Tuning a nanobody against an archaeal DUF424 family protein

The surface this nanobody covers on its target, a DUF424 family protein from Archaea, spans a helix, the strands beside it and nearby loops, and mixes nonpolar side chains with charged ones. Every structure here is a model of the two proteins together, and every binding outcome is a prediction drawn from such models. Residues are numbered sequentially along each chain, without an antibody numbering scheme.

Target: MYVKFHIKGDRTVVAICDKDLIGKTLEDKKQCIEITERFYKGEKKTEKEVAVILQEATNINIIGKKSIALAIKQGVLDKEAVRKIKRIPHAQIYEGN

Starting nanobody: QVQLVESGGGLVQAGGSLRLSCAASGRNVSLYSVGWFRQAPGKERESVAAIMWSRGITHYADSVKGRFTISRDNSKNTVYLQMNSLKPEDTAVYYCAAARFVLLLLLGRPDYWGQGTQVTVSS

At the start, the binder's CDR3 lays F101, L103 and L104 against the target's strands and helix, while CDR1 and CDR2 gather around target E56. Each candidate is built on the working design, the best so far, and compared with it.

The first candidate, M52L in CDR2, is a much poorer predicted binder. The methionine rests against target Q55 and E56, whereas the leucine version yields no reliable model of the complex. A shorter, branched side chain may fit this spot badly, though there are no new contacts to inspect.

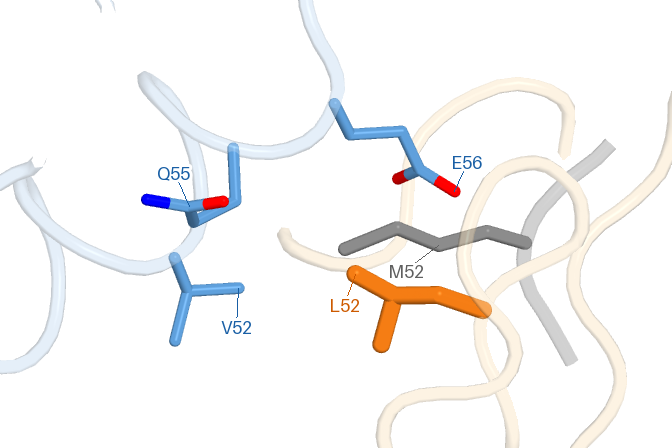
Replacement M52L near target V52, Q55 and E56, with the old side chain in gray, the new one in orange and target residues in blue. Here and below, any dashes link polar atoms that lie close in one sampled model; the description keeps to bonds found in a majority of the models.

L107E, in CDR3, outperforms the starting design in silico. The leucine only grazes target K45 and E49, but the glutamate forms a salt bridge with K45. That pairing appears to outweigh both the nearby negative charges of target E43 and E49 and the loss of binder F101's packing on target E56. This becomes the working design.

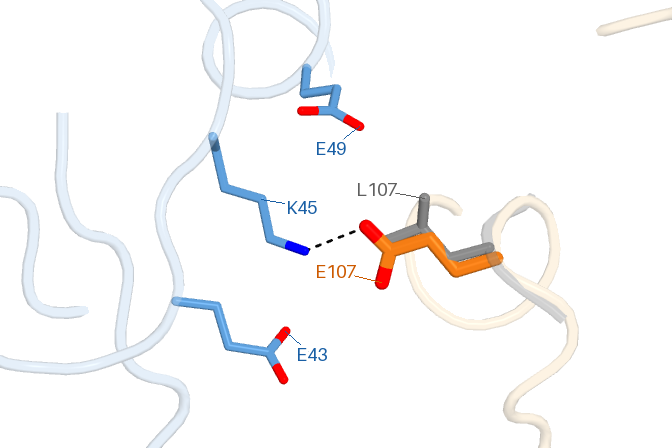
Replacement L107E with target E43, K45 and E49.

Combining F101L, L104V and R109P in CDR3 gives a far poorer predicted binder. In the working design, F101 sits among target F5, I7, T12, V14 and A57, L104 touches target F5, and R109 pairs with target E43. The candidate has no dependable pose. Smaller nonpolar side chains, a lost charge or a proline-constrained backbone could each be responsible.

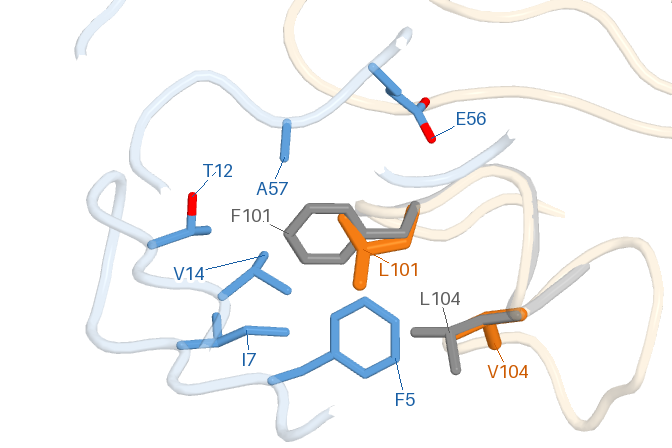
Replacements F101L and L104V laid onto the earlier pose, with target F5, I7, T12, V14, E56 and A57.

With S54T in CDR2 and R100I and L104I in CDR3, the nanobody underperforms badly in silico. Binder S54 has little contact to lose, but R100 packs on target I7 and hydrogen-bonds to the backbone of target G9 and D10, bonds an isoleucine side chain cannot make. Again the pose is uncertain, and the three effects cannot be separated.

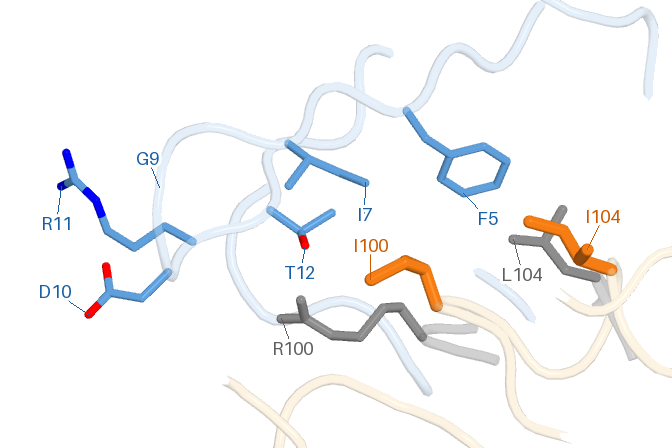
Replacements R100I and L104I with target F5, I7, G9, D10, R11 and T12.

L31H, H59Y and L103H, one in each CDR, make a poorer predicted binder. Position 31 loses its contact with target D10, while Y59 packs on target V52 as the histidine did. H103 leaves target K45 and E49, keeps I53, and gains F5 and hydrogen bonds to E56. Meanwhile binder S33 and W53 lose their hold on target E56, so the new bonds may come at the expense of existing ones.

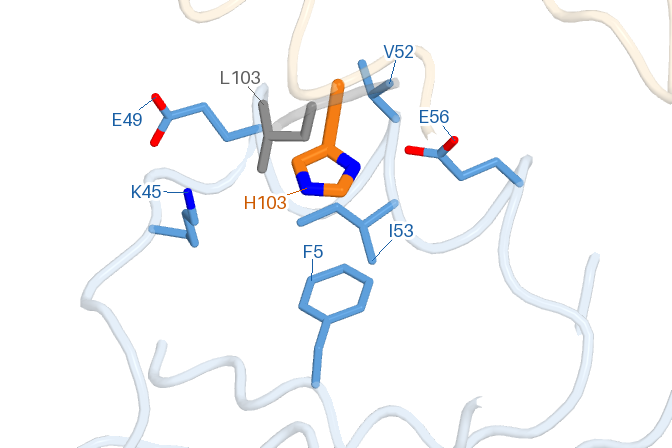
Replacement L103H with target F5, K45, E49, V52, I53 and E56.

R100K alone underperforms by a wide margin in silico. Lysine gains a salt bridge with target D10 but gives up the packing on I7 and the backbone hydrogen bonds to G9 and D10. Charge is evidently not enough: arginine's broad guanidinium group probably suits this loop because it can donate several hydrogen bonds at once.

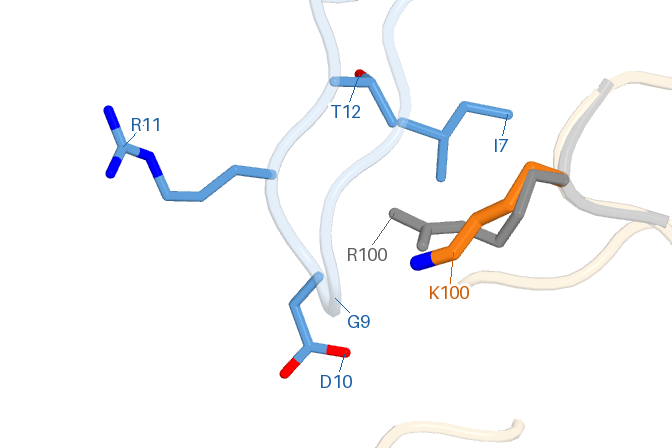
Replacement R100K with target I7, G9, D10, R11 and T12.

S54R yields a better predicted binder. Where serine merely brushes the target, arginine packs on E56 and T58, hydrogen-bonds to the backbone of Q55 and forms a salt bridge with E95. Its length and charge seem well suited to this acidic, polar edge, although binder R55 loses one of its bonds to target Q55. The working design now carries L107E and S54R.

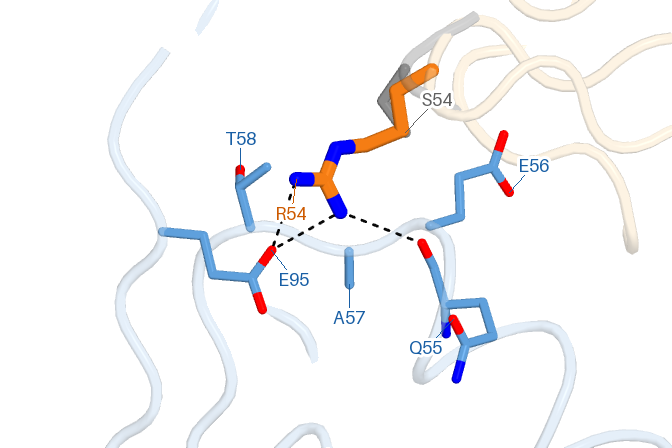
Replacement S54R with target Q55, E56, A57, T58 and E95.

The candidate with L31R, R55H and L104F outperforms the working design in silico. R31 moves from target D10 to pair with E95, which binder positions 54 and 55 both release. H55 keeps a hydrogen bond to the backbone of target Q55, and F104 offers target F5 an aromatic partner. Elsewhere, binder R27 and N28 engage target D10, and R54 shifts its backbone bond to target A57. No single replacement can claim the gain, and all three are carried forward.

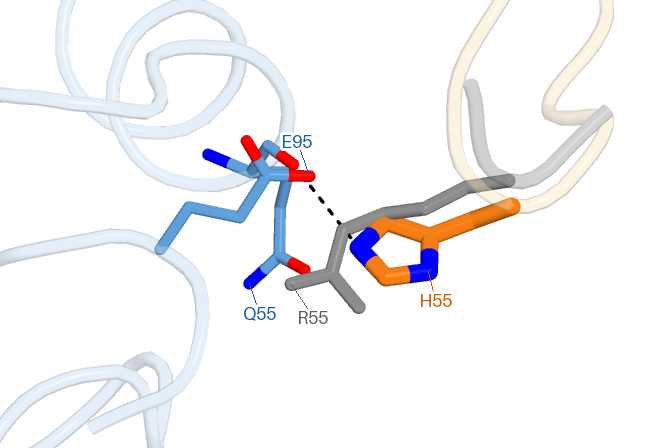
Replacement R55H with target Q55 and E95.

R31S, H55R and F104G together produce a much poorer predicted binder. The restored R55 regains its contacts with target Q55 and E95, but S31 and G104 make no lasting contact, and binder R27 loses its salt bridge to target D10. Richer contacts at one position apparently cannot offset these losses.

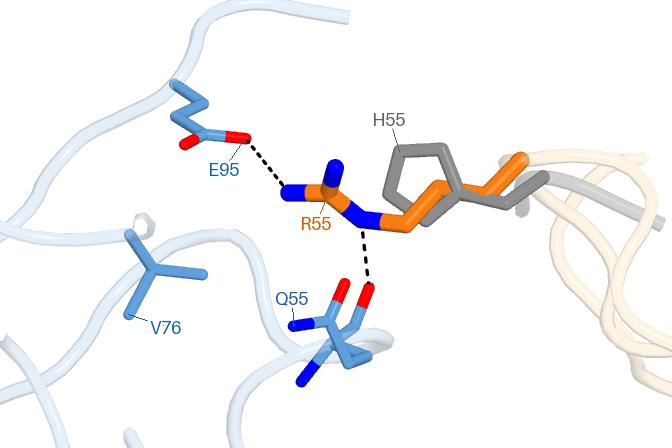
Replacement H55R with target Q55, V76 and E95.

On its own, F104R underperforms sharply in silico. Arginine still lies against target F5 and even adds a salt bridge with E43, so the contacts alone do not explain the drop. One possibility is that a charged group is costly to bury beside an aromatic ring.

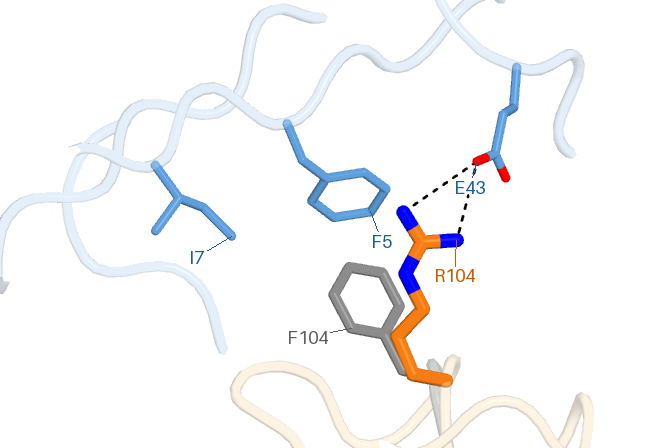
Replacement F104R with target F5, I7 and E43.

R54L is a far poorer predicted binder. Leucine preserves the packing on target E56 but cannot hydrogen-bond to the backbone of A57, and neighboring binder H55 loses its bond to target Q55. Bulk without a hydrogen-bond donor seems insufficient here.

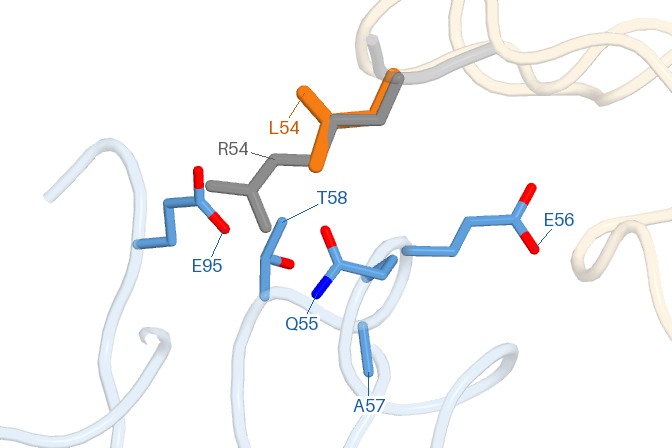
Replacement R54L with target Q55, E56, A57, T58 and E95.

Next come S33G, R54S and L103P, which underperform heavily in silico. They remove the serine that bonds to target E56, the arginine that reaches A57 and the leucine that lies on K45, E49 and I53. No convincing pose emerges, and glycine and proline may also disturb the binder's own shape.

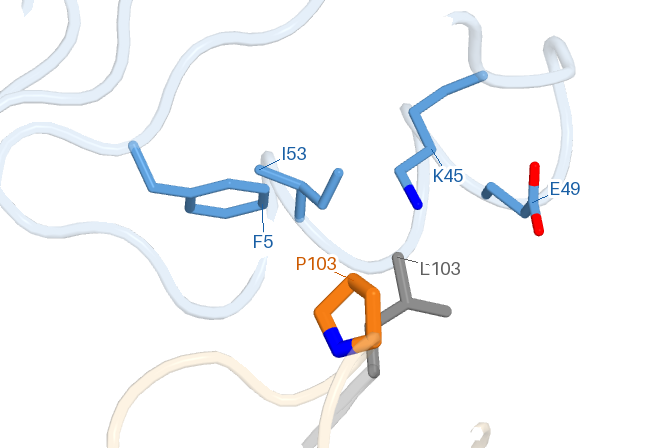
Replacement L103P laid onto the earlier pose, with target F5, K45, E49 and I53.

N28G, R54K and F104Y give a much poorer predicted binder. G28 no longer touches target D10, and Y104 stays on target F5. K54 lacks the backbone bond to target A57 and pairs with E95, while binder R31 loses that same partner. Binder F101 and L103 also shed some packing, so the damage is spread across the interface and its source is unclear.

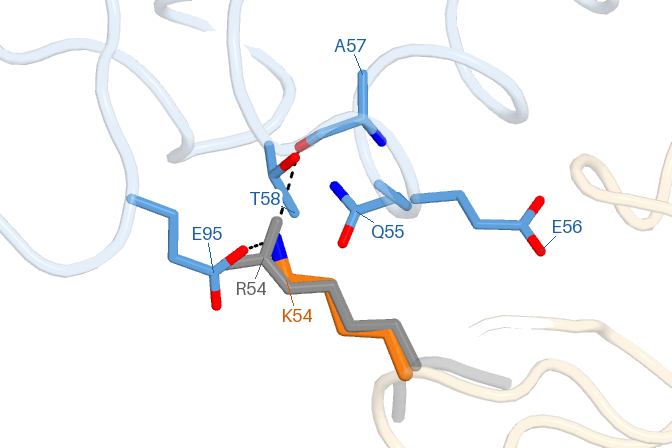
Replacement R54K with target Q55, E56, A57, T58 and E95.

Bearing R27V, R31Y and R100K, the nanobody greatly underperforms in silico. The CDR1 salt bridges to target D10 and E95 vanish, as does binder N28's contact with D10. K100 rests on target T12 without bonding to the loop backbone. This agrees with the earlier lysine result, though the CDR1 losses may contribute.

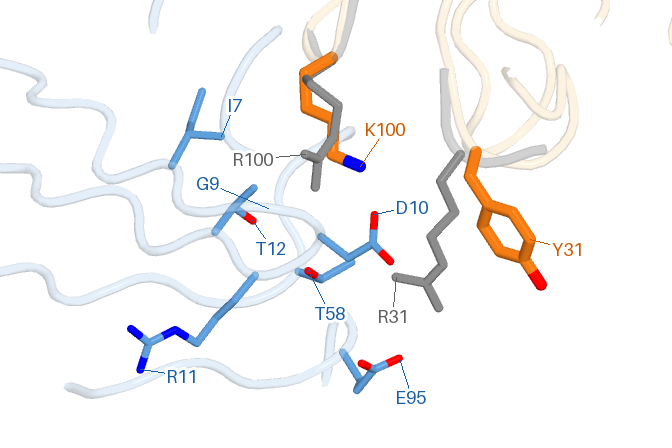
Replacements R100K and R31Y with target I7, G9, D10, R11, T12, T58 and E95.

F104E makes a far poorer predicted binder. Glutamate fails to hold contact with target F5, and binder F101 slips off target I7. With both charges faring badly at position 104, a nonpolar side chain looks like the better match.

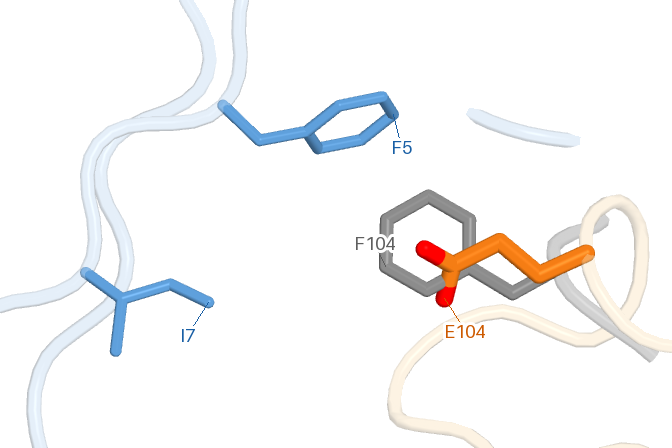
Replacement F104E with target F5 and I7.

The combination of S33P, R100S and L103Q underperforms severely in silico. Proline lacks the hydroxyl that bonds to target E56, serine lacks the reach of R100 toward target G9 and D10, and glutamine puts a polar group where leucine meets target I53. Without a trustworthy pose, these remain possible causes only.

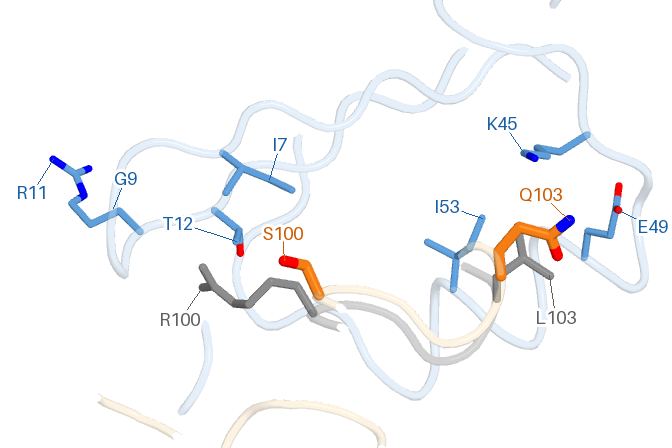
Replacements L103Q and R100S laid onto the earlier pose, with target I7, G9, R11, T12, K45, E49 and I53.

R100Y is a poorer predicted binder. Tyrosine packs on target I7 and T12 but loses the backbone bonds to G9 and D10, and binder R54 takes over target E95 from R31. The added packing seems not to replace arginine's hydrogen bonds.

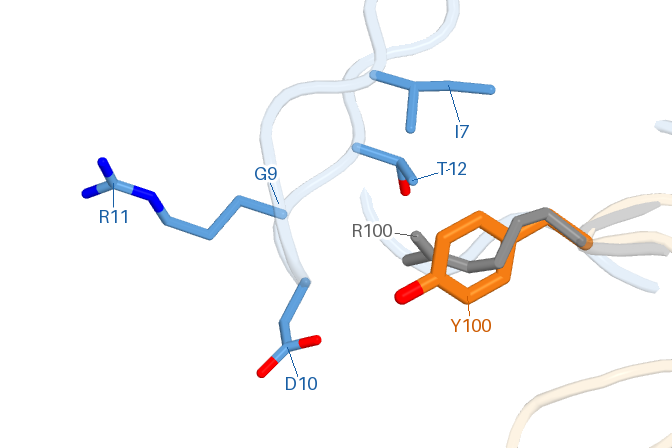
Replacement R100Y with target I7, G9, D10, R11 and T12.

The best design overall carries L31R, S54R, R55H, L104F and L107E. It is a far better predicted binder than the starting nanobody, and its interface is modeled with confidence.

Final nanobody: QVQLVESGGGLVQAGGSLRLSCAASGRNVSRYSVGWFRQAPGKERESVAAIMWRHGITHYADSVKGRFTISRDNSKNTVYLQMNSLKPEDTAVYYCAAARFVLFLLEGRPDYWGQGTQVTVSS

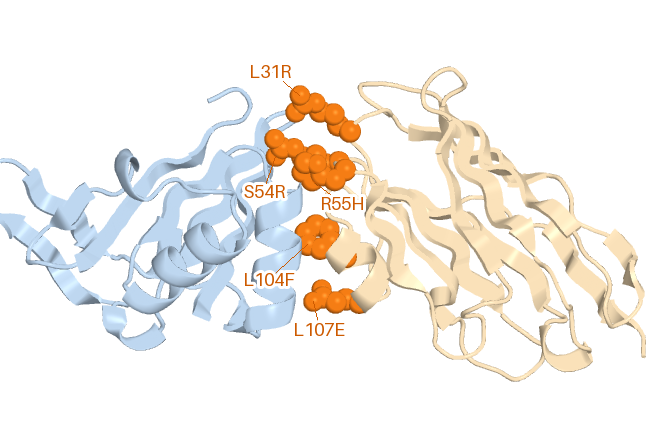
The final complex, with the target in pale blue, the binder in pale orange and side chains that differ from the start as orange spheres.

For this target, the predictions favor a nonpolar CDR3 center, with binder F101 on the strand patch around target F5, I7 and V14, F104 beside target F5, and L103 against target I53. Around it they favor arginine at binder positions 100 and 54, bonding to the target's backbone at G9 and D10 and at A57, along with methionine at 52 and glutamate at 107 facing target K45. Binder S33, W53 and V102 hold target E56, and R27, R31 and R109 pair with target D10, E95 and E43, though none of these was tested alone.

The predictions argue against charge at position 104, leucine at 52 or 54, and lysine or tyrosine at 100. They also discourage trading backbone hydrogen bonds or nonpolar side chains for an extra salt bridge, which by itself does not ensure a better predicted binder.